# Shaping a minibinder against LexA

The target was the LexA repressor from Actinomycetota.

Target sequence: MAKKEGLTEKQSAFLKEIYRFISEKKYPPSIRELASISGFSSPRGASDHLNMLARKGYVQRNPSPRSLRLTEKAFWYLKVPNPFSDDNVMYLPLLGRIAAGKPVFAEENISEYVPVSKHIMGRAEGQFILKVRGDSMSGDHIVDGDMLIVKIQDTAENGDIIAALLNDEAVVKRFYRRSDGTVELISSNPLYEPIVVKDAIKIQGKVIAIYRSIY

Starting binder: MSEEKKDTKRRVFEIELKNGGAKLAVDVIKNKEGRYQKPLSLYNSKGELLAQLRKLPSKDLSDEELEKQIAEFKEKALLLKEDFDKKASQ

This is the structural model for those sequences.
Amino acid sequence: MAKKEGLTEKQSAFLKEIYRFISEKKYPPSIRELASISGFSSPRGASDHLNMLARKGYVQRNPSPRSLRLTEKAFWYLKVPNPFSDDNVMYLPLLGRIAAGKPVFAEENISEYVPVSKHIMGRAEGQFILKVRGDSMSGDHIVDGDMLIVKIQDTAENGDIIAALLNDEAVVKRFYRRSDGTVELISSNPLYEPIVVKDAIKIQGKVIAIYRSIY
Amino acid sequence: MSEEKKDTKRRVFEIELKNGGAKLAVDVIKNKEGRYQKPLSLYNSKGELLAQLRKLPSKDLSDEELEKQIAEFKEKALLLKEDFDKKASQ
Repeated sequence: MAKKEGLTEKQSAFLKEIYRFISEKKYPPSIRELASISGFSSPRGASDHLNMLARKGYVQRNPSPRSLRLTEKAFWYLKVPNPFSDDNVMYLPLLGRIAAGKPVFAEENISEYVPVSKHIMGRAEGQFILKVRGDSMSGDHIVDGDMLIVKIQDTAENGDIIAALLNDEAVVKRFYRRSDGTVELISSNPLYEPIVVKDAIKIQGKVIAIYRSIY
Repeated sequence: MSEEKKDTKRRVFEIELKNGGAKLAVDVIKNKEGRYQKPLSLYNSKGELLAQLRKLPSKDLSDEELEKQIAEFKEKALLLKEDFDKKASQ
């Protein structure tokens, strides 16, 4: 059984209390208010707890009073809506890169959040965006600059377009497993040779949609 | 339009938005491998494409399954029109 990544039971409860305050009051709590709500004997105890959540990417703050903000990672973790977002719009994290050994939603990986319609995409839970570089998937009409919406999963079926780490580099290719168990990563561009995977591959997710913005 | 690739494309839904004739459209594309895609496109009043979202199918669809999904997608697109129209009035 996989644990919910990133938080202990106490940290999760603390994050829930922050969410409840913001949802009811429509402004973030001060450190003193948060200490009171969560039972800390001093603001320092609450601040130390917040620093831990910040390191894990669930909150952001600066020295200014009431600067505390929940990240989109926090809303995804708690399975709750962002109380300040449009009801019908969700935000997906756009990742600058994917690195081995780090959670997909580590703050250093997120360059921005992209709004998408909930009506069209449904629940945003477990999805992220990668920007396409290059033309190796042009046969699937995926071009440089496109945004790929990726559903997080660690498995793939033949024919899926996946995002994966191969030798610590992110690749987007079509997945194929032969009957002998050999995995091939196939470009939809004949100028690129298939990659026969000789080492372990780490599948990050399946591409489920392509978003293209033209200005 | 890539007629040489033998993709086929038909417009199955088009709806005008309140804000100056912008349009939201759904097409069905059958590629040369026989797989369906359903791009949702936003056009300005001059007919220029502003944005497109293309959901990839989870599996190959029969023509019957496709028509059912088109009907459902039309309903979702109408909800999206309501969202656009609300923002235009803000």

All structures and binding effects here were computed, not observed.

## The central strand and its neighbors

The first round put isoleucine in place of the binder's Lys55, which had hydrogen-bonded to the backbone of target Ile120 and rested against target Met121. The variant came out as likely tighter than the starting design and became the baseline. Ile55 packed against target Ile120, suggesting that nonpolar contact was worth more here than the hydrogen bond.

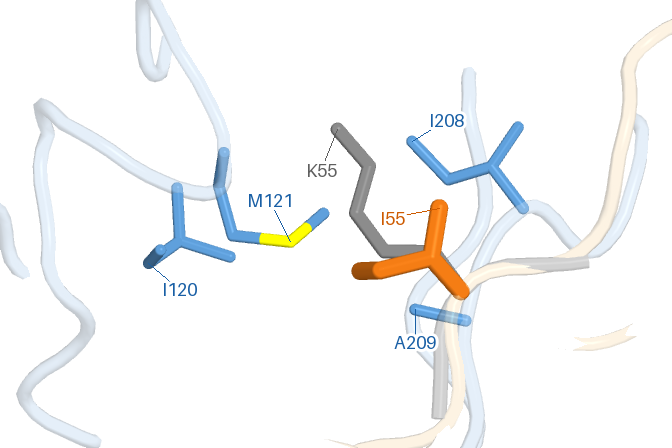
Isoleucine in place of Lys55 near target Ile120 and Met121, with the old side chain gray, the new one orange and target residues blue. Throughout, dashed lines are the polar contacts of just the one model drawn; the discussion ignores those that don't recur across predictions.

The next round put phenylalanine in place of Arg35, glutamate in place of Leu49 and serine in place of Ala51. The old residues had touched target Gly159, Ile214 and Tyr211, respectively. Next to the baseline, this variant was predicted to bind far worse, and it was dropped. No reliable pose emerged, leaving the cause unclear.

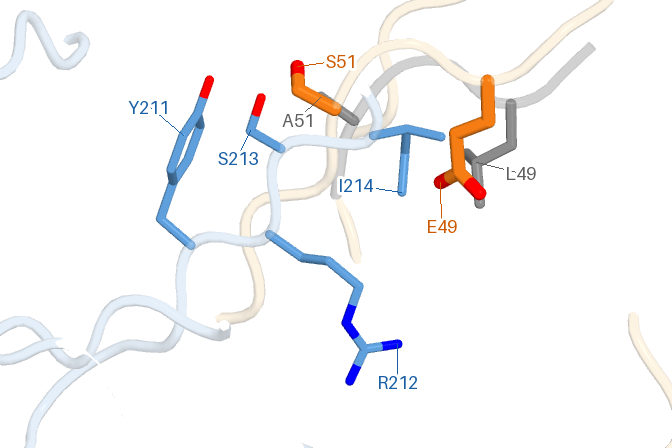
Serine in place of Ala51 and glutamate in place of Leu49, beside target Tyr211 through Ile214.

Four swaps followed: threonine in place of Glu33, aspartate in place of Ala51, arginine in place of Leu56 and glutamate in place of Lys76. In order, the old residues had grazed target Arg174, touched Tyr211, nestled among Val207, Ile208 and Ile210, and lain against His119 and Ile120. The swaps rendered the modelled binder far less sticky and were discarded. The complex could not be placed confidently. New charges against nonpolar surfaces may have been costly, though no swap was isolated.

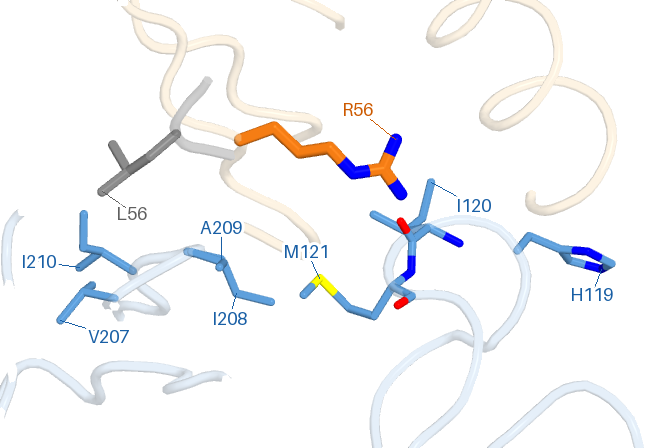
Arginine in place of Leu56, overlaid on the baseline pose near target Val207, Ile208 and Ile210.

Then came glutamine in place of Leu50, whose backbone had hydrogen-bonded to that of target Ile214. Engineered into the baseline, the swap preserved predicted binding and was not retained. Gln50 kept the bond and added contact with target Tyr215. Pairing through the backbone probably left the side chain free to vary.

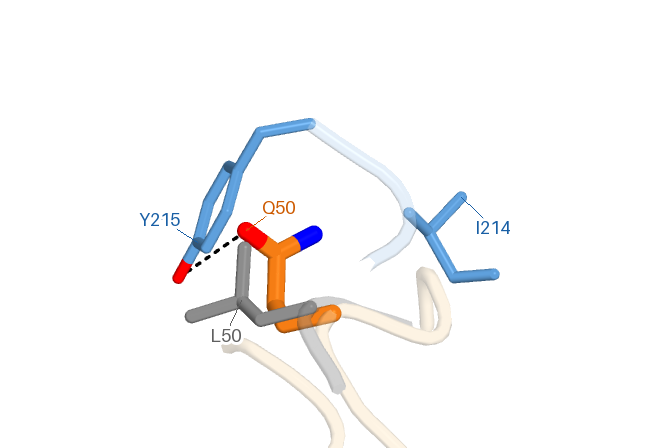
Glutamine in place of Leu50, beside target Ile214 and Tyr215.

## The binder's helix

Another round tried methionine in place of Phe73, which had packed against target Ile120. The prediction was probably indistinguishable from the baseline, which stayed. Met73 only brushed Ile120, while binder Ile55 gained contact with target Met121 and binder Ser58 lost a hydrogen bond to target Lys206. The aromatic ring seemed dispensable.

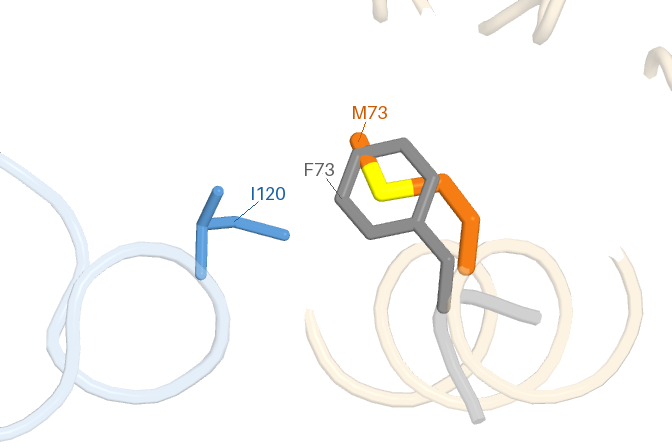
Methionine in place of Phe73, near target Ile120.

Further along the helix came glutamate in place of Leu79, which had leaned on target His119. Carrying it, the binder was probably weaker in the model, so leucine stayed. Glu79 kept the contact and added a hydrogen bond to His119. That bond may not have repaid the cost of drawing a charged group out of water.

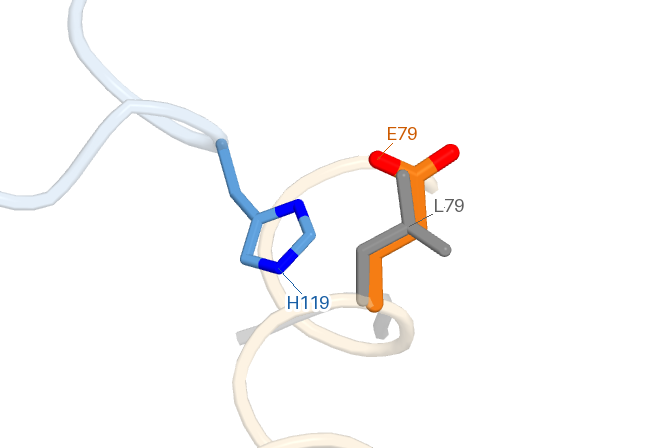
Glutamate in place of Leu79, beside target His119.

## Along the paired strands

The next round combined glutamine in place of Leu50, serine in place of Ala51 and leucine in place of Pro57. The old residues had paired with target Ile214, touched Tyr211 and grazed Lys206, respectively. The computed outcome was a binder likely tighter than the baseline, and all three swaps were carried forward.

Gln50 and Ser51 kept the old contacts, Leu57 made no lasting one, and binder Ser58 lost its bond to target Lys206. The contacts did not explain the gain. Leucine may have suited the strand better than proline, but that swap was never tested alone.

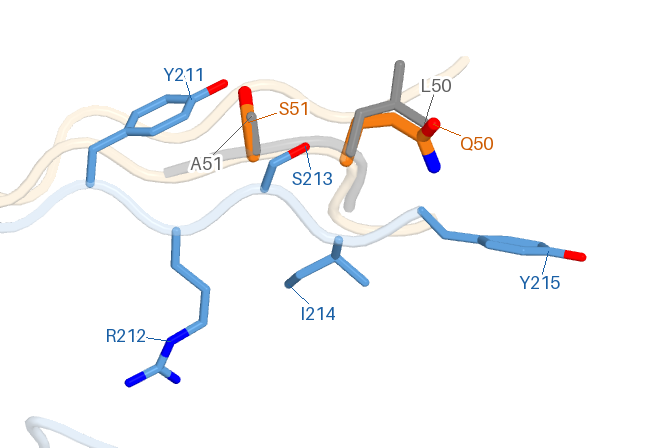
Glutamine in place of Leu50 and serine in place of Ala51, along target Tyr211 through Tyr215.

Valine in place of Gln50 again varied the residue paired with target Ile214. Next to the new baseline, the variant was predicted to bind about equally well, and glutamine stayed. Val50 held the backbone bond and touched target Tyr215, further suggesting a tolerant position.

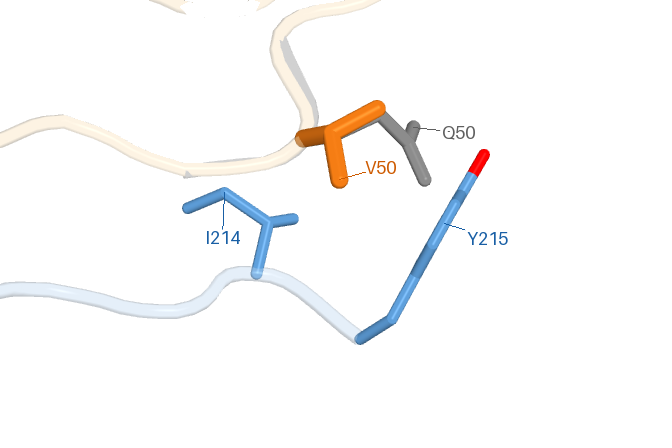
Valine in place of Gln50, beside target Ile214 and Tyr215.

A triple swap put tyrosine in place of Gln50, isoleucine in place of Arg54 and tyrosine in place of Leu79. Gln50 had paired with target Ile214, and Leu79 had touched target His119. Arg54 had paired with target Ile210 and hydrogen-bonded to the backbones of Asp140 and His141, despite the like charge of nearby Arg212. The swaps made the binder less sticky in the prediction and were set aside.

Ile54 retained only the Ile210 contacts, Tyr50 added target Tyr215, and Tyr79 still met target His119. Binder Ser51 left target Tyr211, while binder Gln37 and Gln52 gained hydrogen bonds. Losing either arginine's reach or leucine's fit could have mattered.

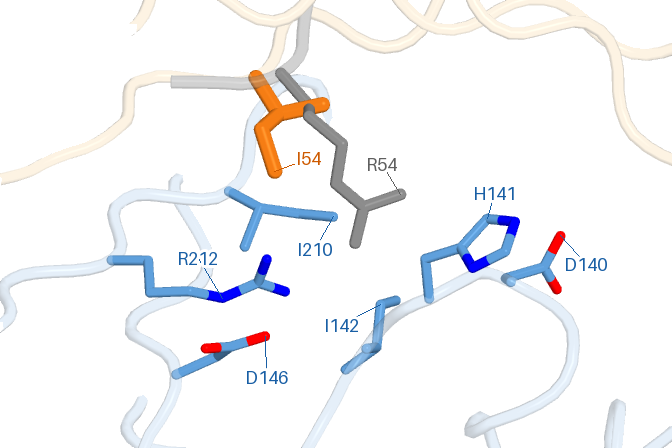
Isoleucine in place of Arg54, near target Asp140, His141, Ile210 and Arg212.

## The flanks of the interface

The following round put aspartate in place of Glu72, a helix residue with no persistent target contact. Introduced into the baseline, it left predicted binding about unchanged and was not kept. Asp72 made no lasting contact either, so shortening this acid presumably changed little for the target.

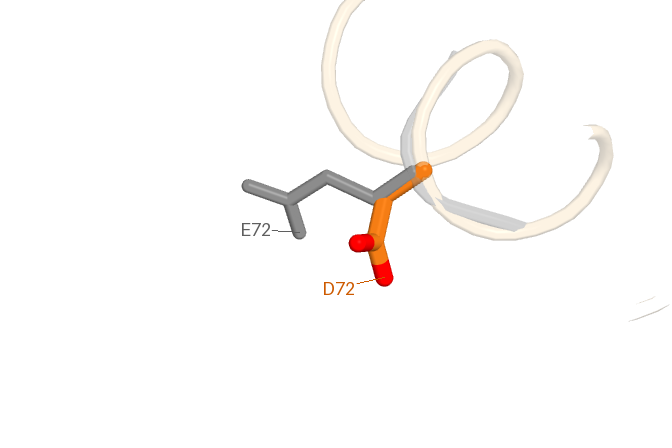
Aspartate in place of Glu72, with no target residue close enough to draw.

Next came phenylalanine in place of Leu40, isoleucine in place of Leu49 and methionine in place of Lys87. The leucines had packed on target Ile120 and Ile214, respectively, and the lysine had skimmed target Asp86 and Val89. This variant was flagged as probably far looser than the baseline and was dropped. Phe40 and Ile49 kept their partners, while Met87 had none. Crowding by the ring or loss of charge near Asp86 was conceivable, but the contacts hardly explained so large a fall.

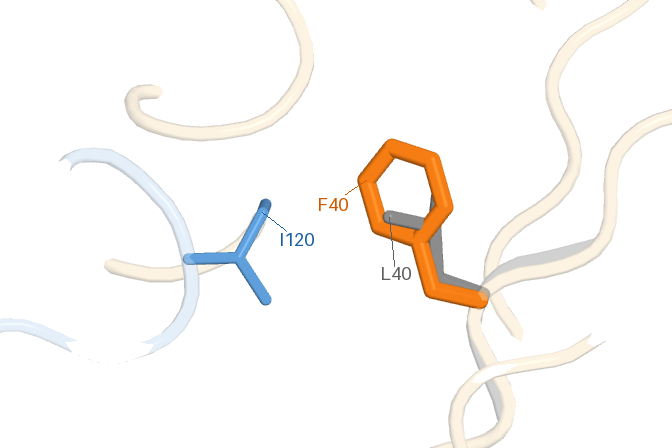
Phenylalanine in place of Leu40 beside target Ile120, with the old binder overlaid on the new pose.

Another round put tyrosine in place of Arg35, valine in place of Gln50, serine in place of Ile55 and lysine in place of Leu79. Arg35 had touched target Gly159, close to Arg174, and the others had met target Ile214, Ile120 and His119, respectively. Carrying these swaps, the binder was predicted to be weaker, and the baseline stood.

Tyr35 packed on target Gly159 and Arg174, Val50 and Lys79 kept their partners, and binder Arg54 gained a salt bridge to target Asp146. Ser55, however, lost target Ile120. That loss, or a charge at position 79, may have outweighed the gains.

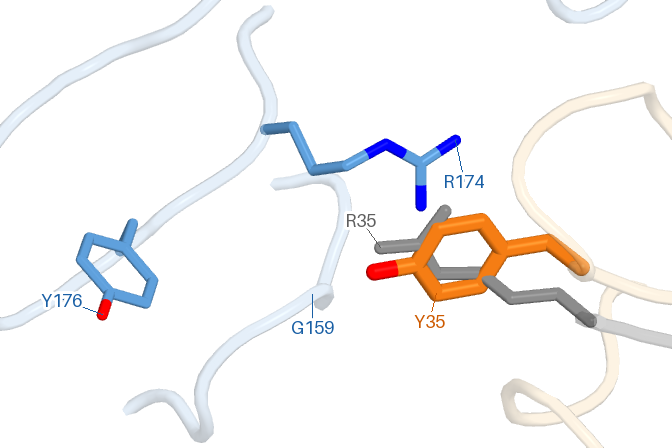
Tyrosine in place of Arg35, near target Gly159, Arg174 and Tyr176.

## The sheet and the surfaces around it

Four swaps then fell on the central strand: arginine in place of Gln52, methionine in place of Arg54, serine in place of Ile55 and glycine in place of Leu56. The old residues had paired with target Arg212, paired with Ile210, packed on Ile120 and paired with Ile208, respectively. The computed verdict was likely far looser than the baseline, so none was kept. No trustworthy pose was found. Serine and glycine removed nonpolar bulk, and glycine may also have made the strand too flexible.

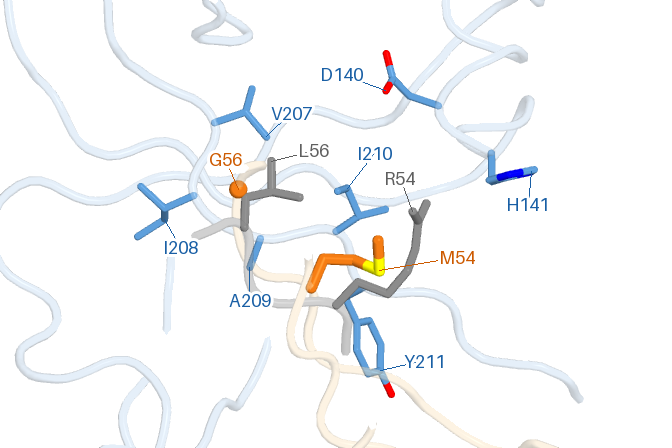
Methionine in place of Arg54 and glycine in place of Leu56, overlaid on the baseline pose near target His141 and Val207 through Tyr211.

The next round put phenylalanine in place of Arg35, isoleucine in place of Pro39, glutamate in place of Leu49 and methionine in place of Phe73. Arg35 had sat by target Gly159 and Arg174, Pro39 had lacked a steady partner, and the other two had touched target Ile214 and Ile120, respectively. Next to the baseline, the variant was predicted to bind better, and all four swaps were adopted.

Phe35 packed on target Gly159 and Arg174, plausibly relieving repulsion between arginines. Glu49 kept its contact, Met73 barely reached its partner, and Ile39 had no steady one. Binder Ile29 and Asn31 engaged the target's Gly139–His141 loop as binder Arg54 released it. No single swap could be credited. Phe35, Glu49 and Ser51 had fared badly together earlier, so their effect apparently depended on the surrounding sequence.

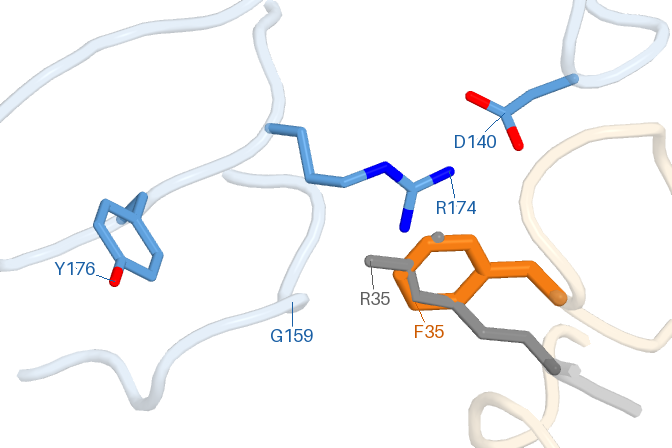
Phenylalanine in place of Arg35, near target Asp140, Gly159 and Arg174.

Then came phenylalanine in place of Leu53, which had packed against target Ile120, Met121 and Tyr211. It left the modelled binder about as sticky as before, and leucine stayed. Phe53 additionally reached target Val116, Ile149 and Ala209, while binder Asn31 lost its bond to target Gly139. Leucine may already have filled this patch adequately.

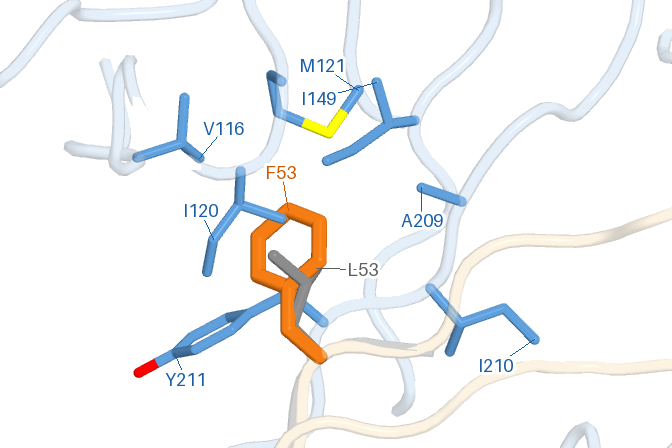
Phenylalanine in place of Leu53, among target Val116, Ile120, Met121, Ile149, Ala209 and Tyr211.

## The whole interface

The best design combined Phe35, Ile39, Glu49, Gln50, Ser51, Ile55, Leu57 and Met73. It had a confidently modelled interface and was predicted to bind far better than the start.

Final binder: MSEEKKDTKRRVFEIELKNGGAKLAVDVIKNKEGFYQKILSLYNSKGEEQSQLRILLSKDLSDEELEKQIAEMKEKALLLKEDFDKKASQ

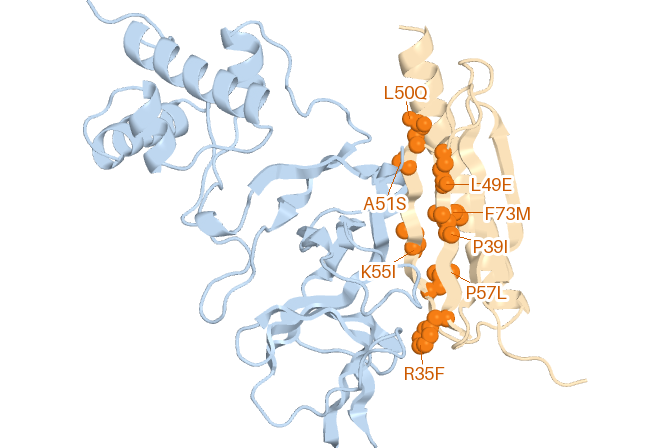
The final complex, with the target pale blue, the binder pale orange and side chains that differ from the start as orange spheres.

The predictions favored a binder strand pairing through positions 50, 52, 54 and 56 with target Ile214, Arg212, Ile210 and Ile208. Position 50 tolerated leucine, glutamine or valine. Nonpolar side chains suited the rest of the core: binder Leu56 against target Val207, Ile208 and Ile210, and binder Leu40 and leucine or phenylalanine at 53 against target Ile120. Isoleucine was preferred at 55, although its direct contact did not persist in the final model.

At the edges, the models favored keeping binder Leu79 against target His119 and, less certainly, placing phenylalanine at 35 beside target Arg174. They argued against glutamate at 79 and, from combined swaps only, against arginine or glycine at 56, serine at 55 and phenylalanine at 40. Extra contacts alone did not ensure better predicted binding.